# Side-chain swaps in a nanobody against TonB

The target is protein TonB from Pseudomonadota.

Target sequence: MQHAFHRALNVAAIAAAMALSQPVFAGNPIKRVDPVYPAEAARAGTTGYVEVEYSVGPDGKVTDVSVVDAKPGRVFVAAAVKAVKQWEFAPGESHGKVKLEFKL

Starting nanobody, numbered sequentially rather than by an antibody scheme: QVQLQESGGGLVQAGGSLRLSCAVSGSIFSLDFMDWYRQAPGKQRELVASLYLETVAIYADSVKGRFTITRDNAKNTVYLQMNSLKPEDTAVYYCHAEREIDEDSDDTEDYWGQGTQVTVSS

All structures here are computer models, and every effect on binding is predicted from them rather than measured.

## V56M and E103F

The nanobody's Val56, in CDR2, packs against TonB's Val67, while Glu103 in CDR3 only grazes TonB's Lys82. Swapping both is predicted to make binding much weaker, so the starting design remains the incumbent. Phe103 rests on Lys82 and hydrogen-bonds to it through the backbone, but Met56 hardly reaches Val67. Looser packing or the loss of an acid near a lysine could be responsible.

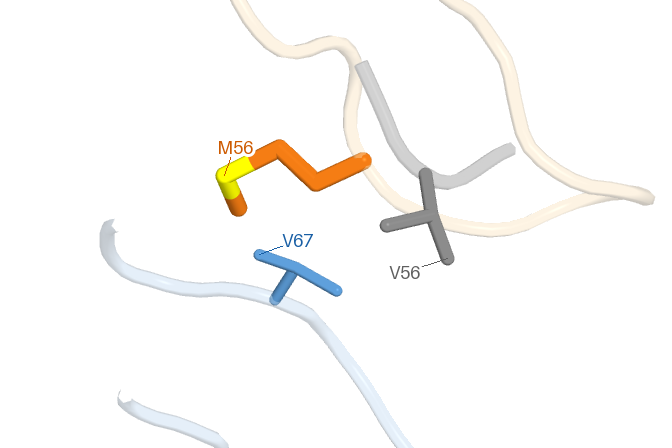
V56M beside TonB's Val67, with the old binder overlaid on the new pose; close-ups show old side chains in gray, new ones in orange and target residues in blue. In every panel, a dashed line is a polar contact in that particular model; a bond that most other predictions lack is treated as absent in the text.

## S105T

Ser105 in CDR3 has no lasting contact with TonB. With threonine there, the variant ranks about the same and is not kept. Thr105 merely brushes the target's Ala39 and Arg43, probably too lightly for its extra methyl group to matter.

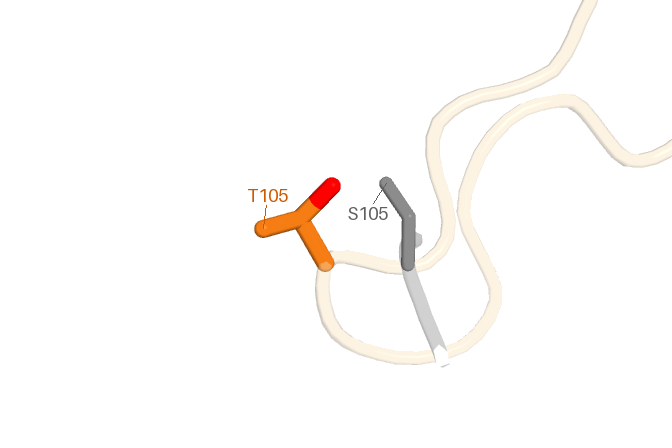
S105T with the old binder overlaid on the new pose and no target residue near enough to draw.

## I58L

Ile58 in CDR2 lies against TonB's Val67 and Val77. The leucine variant ranks worse and is dropped. Leu58 trades both valines for the target's Ala70 and Arg74. Leucine is the same size as isoleucine but branches farther from the backbone, so this hydrophobic patch seems sensitive to shape.

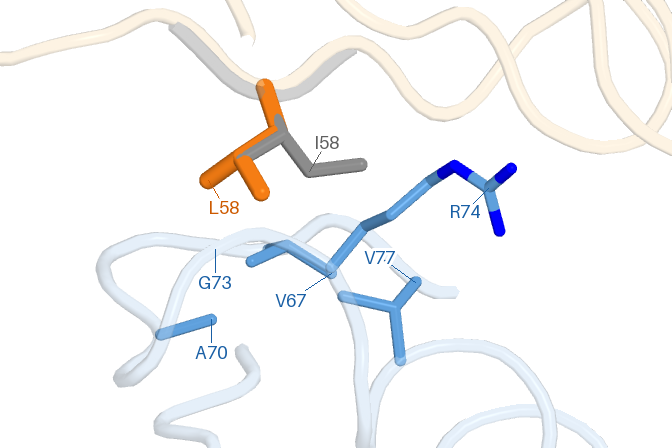
I58L with TonB's Val67, Ala70, Gly73, Arg74 and Val77.

## F33L and D35N

In CDR1, Phe33 packs on TonB's Arg74 and Ala78, and Asp35 lies against that arginine and forms a salt bridge with it. These swaps are expected to reduce affinity sharply and are discarded. The variant has no reliable modelled pose. It gives up both a flat ring and a negative charge beside Arg74, and either loss might be enough.

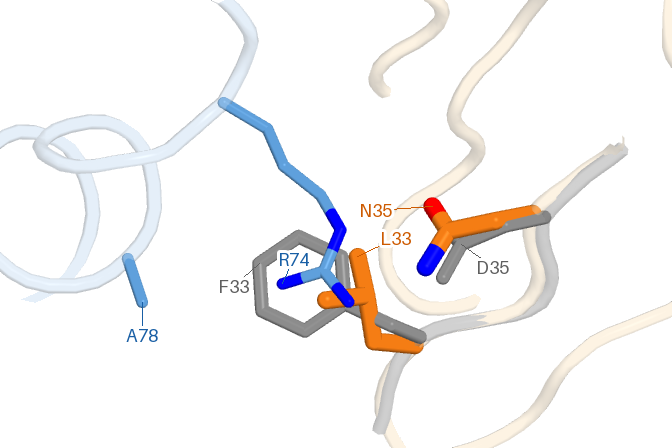
F33L and D35N overlaid on the earlier design's pose, with TonB's Arg74 and Ala78.

## T108K and D110Q

Neither Thr108 nor Asp110, both in CDR3, touches TonB consistently. This variant is predicted to bind more tightly and becomes the incumbent. Lys108 and Gln110 make no steady contacts either, so the interface offers no direct explanation. Making this very acidic loop less negative might ease repulsion within it, but that is a guess.

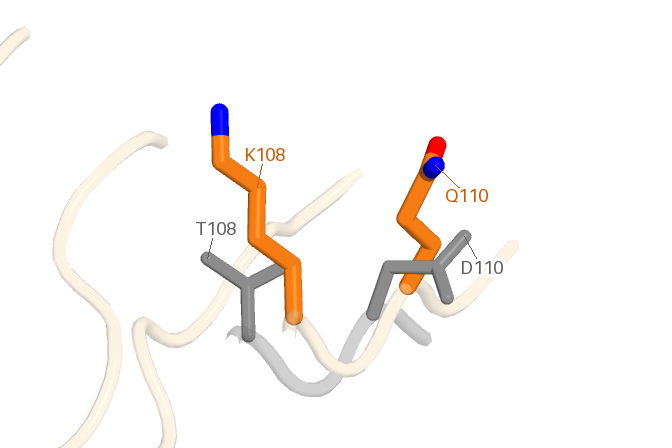
T108K and D110Q, with no target residue near enough to draw.

## Y52F and D106Y

Tyr52 in CDR2 covers TonB's Val77, Ala78 and Val81, and in the incumbent, CDR3's Asp106 forms a salt bridge with TonB's Arg43. The pair of swaps ranks worse and is left behind. Phe52 keeps the tyrosine's partners and adds Lys82, while Tyr106 lies against the target's Ala39, Glu40 and Arg43. The added packing may not repay the lost salt bridge, though the missing hydroxyl at 52 could also matter.

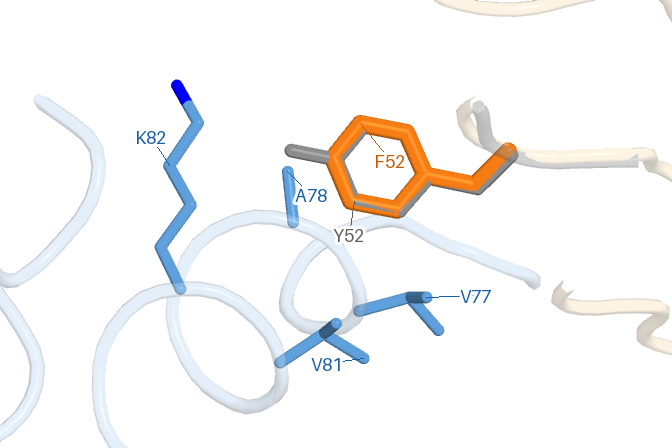
Y52F with TonB's Val77, Ala78, Val81 and Lys82.

## D106E

Here the nanobody's Asp106, paired with TonB's Arg43, is swapped alone. Predicted affinity is essentially unchanged, and the incumbent stays. Glu106 preserves the salt bridge and also packs on the target's Ala39, suggesting room for an acid of either length.

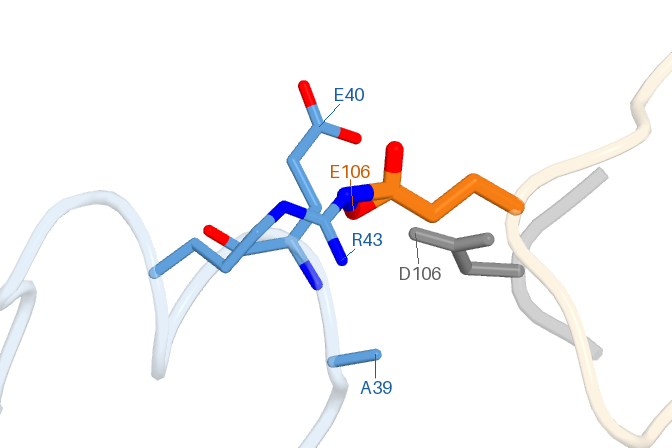
D106E with TonB's Ala39, Glu40 and Arg43.

## F33D

This swap puts an acid in place of the CDR1 ring that rests on TonB's Arg74 and Ala78. The variant is predicted to bind far more weakly and is rejected. No dependable pose emerges. An acid beside an arginine sounds attractive, but the nanobody's Asp35 and Glu98 already pair with Arg74, and aspartate probably cannot replace the ring's broad surface.

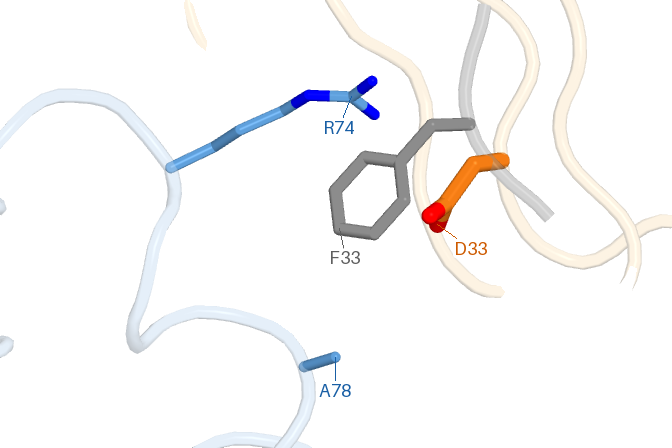
F33D with TonB's Arg74 and Ala78.

## F33L and D35E

The nanobody's Phe33 and Asp35, which both contact TonB's Arg74, become leucine and glutamate. The result ranks far worse, leaving the incumbent in place. The model cannot settle on a pose, so keeping a negative charge at 35 does not rescue a Leu33 variant. Leucine may be the trouble, although the longer acid could also fit poorly.

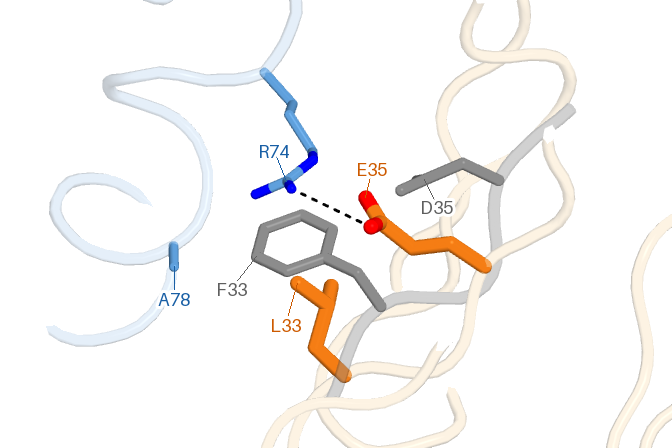
F33L and D35E with TonB's Arg74 and Ala78.

## F33Y and Y52W

Both nanobody rings grow: Phe33, on TonB's Arg74 and Ala78, and Tyr52, on Val77, Ala78 and Val81. Together the swaps are expected to reduce affinity greatly, and neither is kept.

The pose shifts. Tyr33 keeps its packing and hydrogen-bonds to the backbone of Arg74 and Ala78, while Trp52 now lies on Gly73, Arg74 and Val77. The nanobody's Asp32 gains packing on Ala78 and a salt bridge to Lys82, and its Ser50 hydrogen-bonds to Arg74. However, framework Leu47 leaves Gly73 and Arg74, and Asp35 stops packing on the arginine. The larger rings plausibly force a poorer fit despite the new hydrogen bonds.

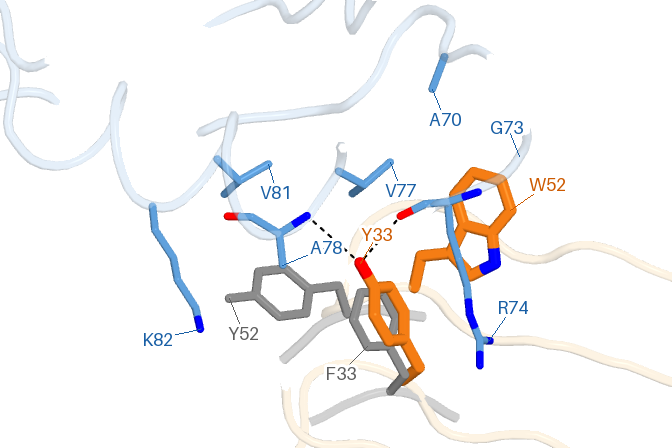
F33Y and Y52W with TonB residues including Gly73, Arg74, Val77, Ala78 and Val81.

## S50D and Y52M

In CDR2, Ser50 lightly touches TonB's Arg74, and Tyr52 spans Val77, Ala78 and Val81. Much weaker binding is predicted for this variant, which is set aside. Its position on the target is uncertain. Asp50 may crowd the acids already around Arg74, and flexible methionine may be a poor substitute for a rigid ring.

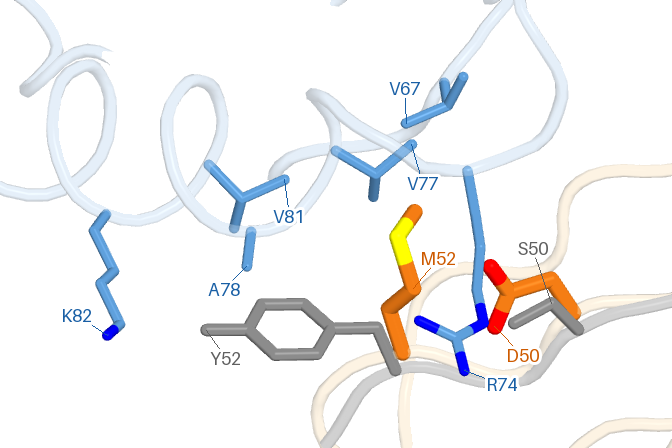
S50D and Y52M overlaid on the earlier design's pose, with TonB residues including Arg74, Val77, Ala78 and Val81.

## D35A and E98D

Asp35 in CDR1 and Glu98 in CDR3 each form a salt bridge with TonB's Arg74. Removing one acid and shortening the other ranks far worse, so both originals stay. No convincing pose is found. Alanine cannot pair with the arginine and Asp98 may fall short of it, so the variant could be losing both bridges at once.

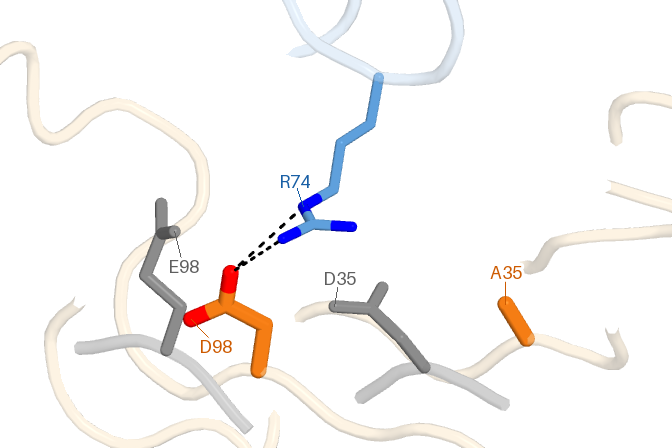
D35A and E98D with TonB's Arg74.

## F33V and D106E

Valine replaces the nanobody's Phe33, which packs on TonB's Arg74 and Ala78, and glutamate replaces Asp106, the partner of TonB's Arg43. This variant is predicted to bind much more weakly and is dropped. It lacks a trustworthy pose. Since D106E alone makes little difference, F33V is the likely cause, perhaps because valine cannot cover the same surface.

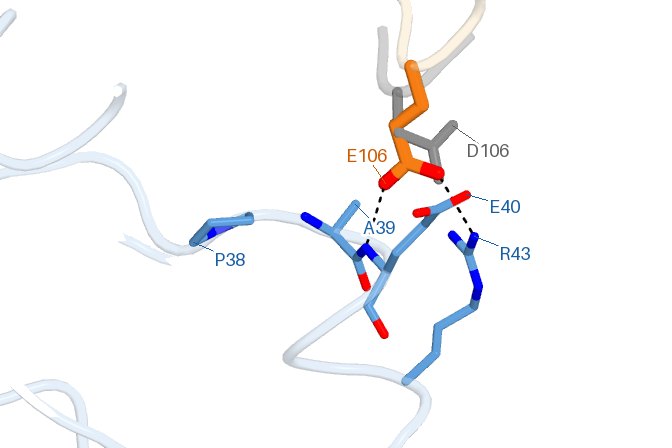
D106E with TonB's Pro38, Ala39, Glu40 and Arg43.

## F33R

Arginine takes the place of the nanobody's Phe33, against TonB's Arg74 and Ala78. A large drop in affinity is expected, and the incumbent holds. Again the pose is unresolved. Arginine is large, but it removes the aromatic ring and would probably bring a positive charge close to Arg74.

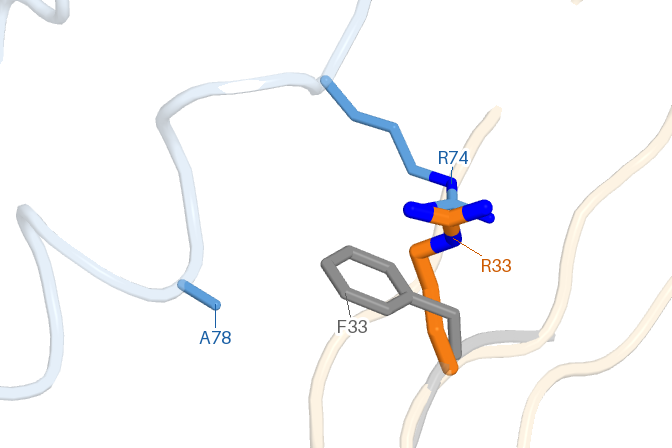
F33R overlaid on the earlier design's pose, with TonB's Arg74 and Ala78.

## S50D and Y52T

The nanobody's Ser50, at the edge of TonB's Arg74, becomes aspartate, and Tyr52, over Val77, Ala78 and Val81, becomes threonine. The variant ranks far worse and goes no further. It has no well-defined pose. Threonine would leave much of that hydrophobic surface uncovered, but Asp50 is shared with the Met52 variant and could account for both results.

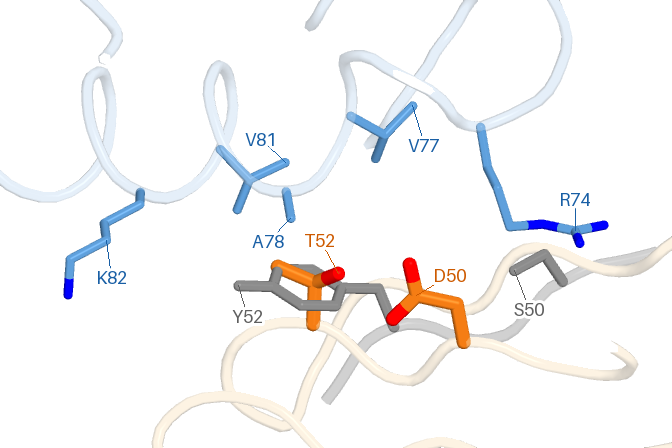
S50D and Y52T with TonB's Arg74, Val77, Ala78, Val81 and Lys82.

## D104L

Asp104 in CDR3 makes no persistent contact with TonB. Leucine here is expected to enhance affinity, and this variant takes over as incumbent, retaining T108K and D110Q.

Leu104 only skims the target's Val36 and Ala39, but its neighbors rearrange. The nanobody's Glu103 now packs on Val36, and Asp106 exchanges its Arg43 salt bridge for a hydrogen bond to the backbone of TonB's Glu40. Replacing an unpaired charge with a hydrophobic group may help the loop settle against this nonpolar spot.

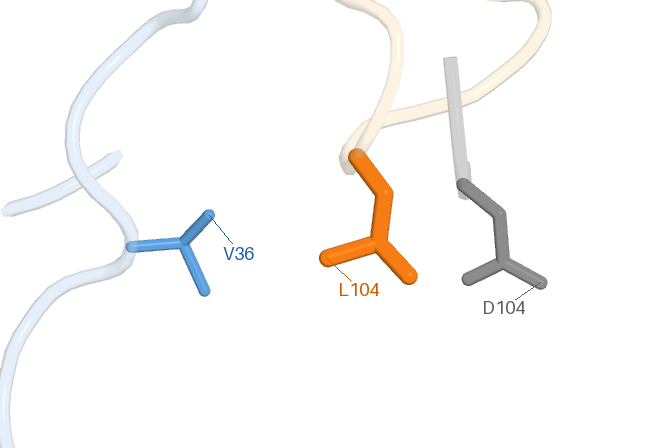
D104L beside TonB's Val36.

## F33Y and S50G

In the incumbent, Phe33 rests on TonB's Arg74 and Ala78, and Ser50 also packs on Arg74. Swapping both is predicted to weaken binding greatly, so neither change is adopted. Tyr33 keeps the ring's contacts, but Gly50 has no steady partner. The nanobody's Tyr52 also loses Val77, and its Glu103 loses Val36. A gap beside the arginine or an awkward hydroxyl at 33 could be to blame.

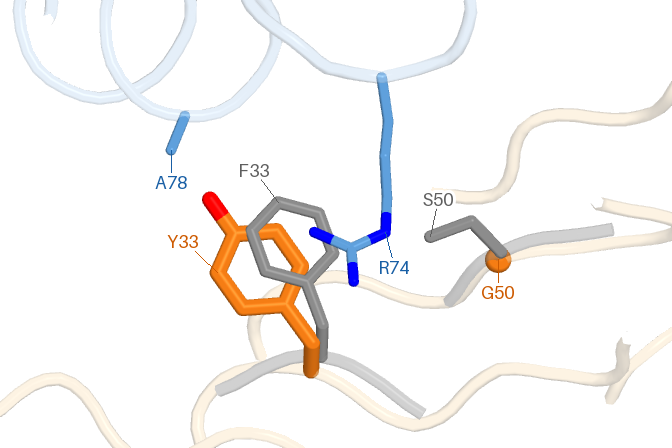
F33Y and S50G with TonB's Arg74 and Ala78.

## S50T and Y52N

Ser50, against TonB's Arg74, gains a methyl group, while Tyr52, on Val77, Ala78 and Val81, becomes asparagine. This variant ranks far worse and is not kept. The model gives it no reliable placement. Small, polar asparagine seems a poor match for that hydrophobic surface, though Thr50 may also crowd the arginine.

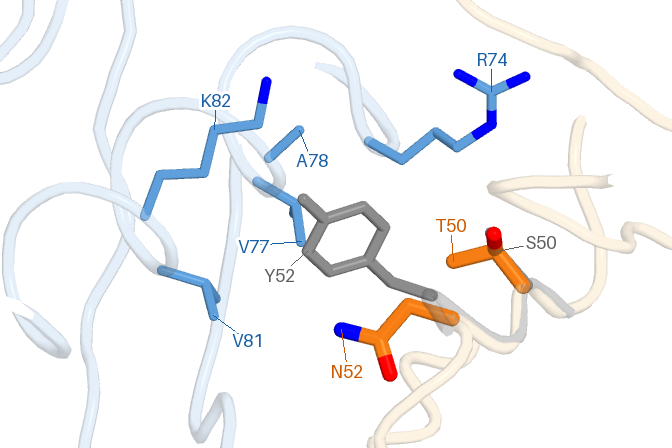
S50T and Y52N overlaid on the earlier design's pose, with TonB's Arg74, Val77, Ala78, Val81 and Lys82.

## V56I and A57T

In CDR2, Val56 packs on TonB's Val67, which Ala57 only grazes. The variant is predicted to bind more tightly and becomes the incumbent. Ile56 keeps Val67 and also reaches Val81, while Thr57 stays peripheral. Elsewhere, the nanobody's Leu104 settles onto Val36 and its Tyr52 loses Val77. Isoleucine adds reach while keeping the branch near the backbone that methionine lacks, a plausible reason for the gain, although a contribution from Thr57 cannot be excluded.

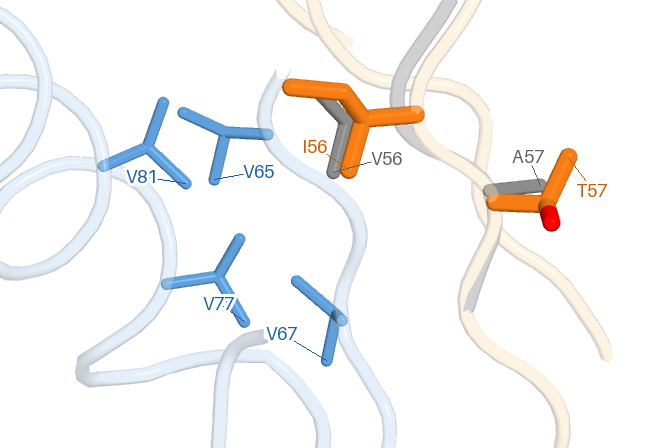
V56I and A57T with TonB's Val65, Val67, Val77 and Val81.

## What TonB wants from a binder

The best design carries V56I, A57T, D104L, T108K and D110Q, and ranks far better than the start.

Final sequence: QVQLQESGGGLVQAGGSLRLSCAVSGSIFSLDFMDWYRQAPGKQRELVASLYLETITIYADSVKGRFTITRDNAKNTVYLQMNSLKPEDTAVYYCHAEREIDELSDDKEQYWGQGTQVTVSS

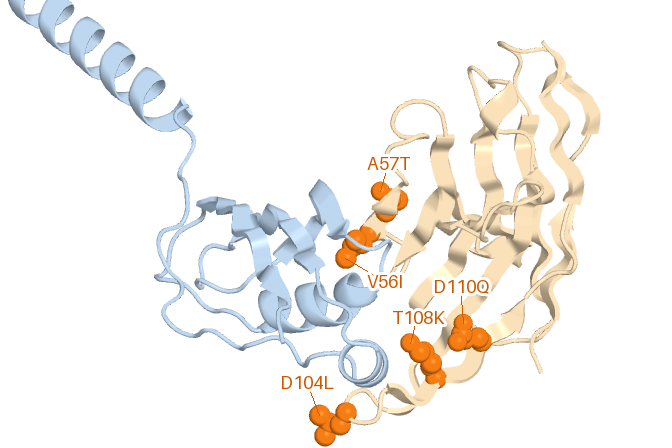
The final complex, with TonB in pale blue, the nanobody in pale orange and side chains that differ from the start as orange spheres.

The predictions favor keeping TonB's Arg74 surrounded, with the nanobody's Phe33 and Leu47 packing against it and Asp35 and Glu98 balancing its charge. Every variant that alters Phe33 ranks far worse. Ser50 also looks best left alone, though it is only ever swapped alongside another residue.

On the target's hydrophobic surface of Val67, Val77, Ala78 and Val81, the models favor tyrosine at nanobody position 52 and branched isoleucines at 56 and 58.

Around the rim, the modelled complex pairs the nanobody's Asp61 with TonB's Lys71, Lys64 with Asp69, and both Glu100 and Glu103 with Lys82. Lys108 also ends up in a salt bridge with TonB's Glu40. In CDR3, the predictions favor a hydrophobic residue at 104, near the target's Val36, and tolerate conservative swaps at 105 and 106.

They argue against removing or enlarging the rings at 33 and 52, using leucine at 58, and disturbing the acids around Arg74. The more promising place to give up negative charge is where it has no partner on the target.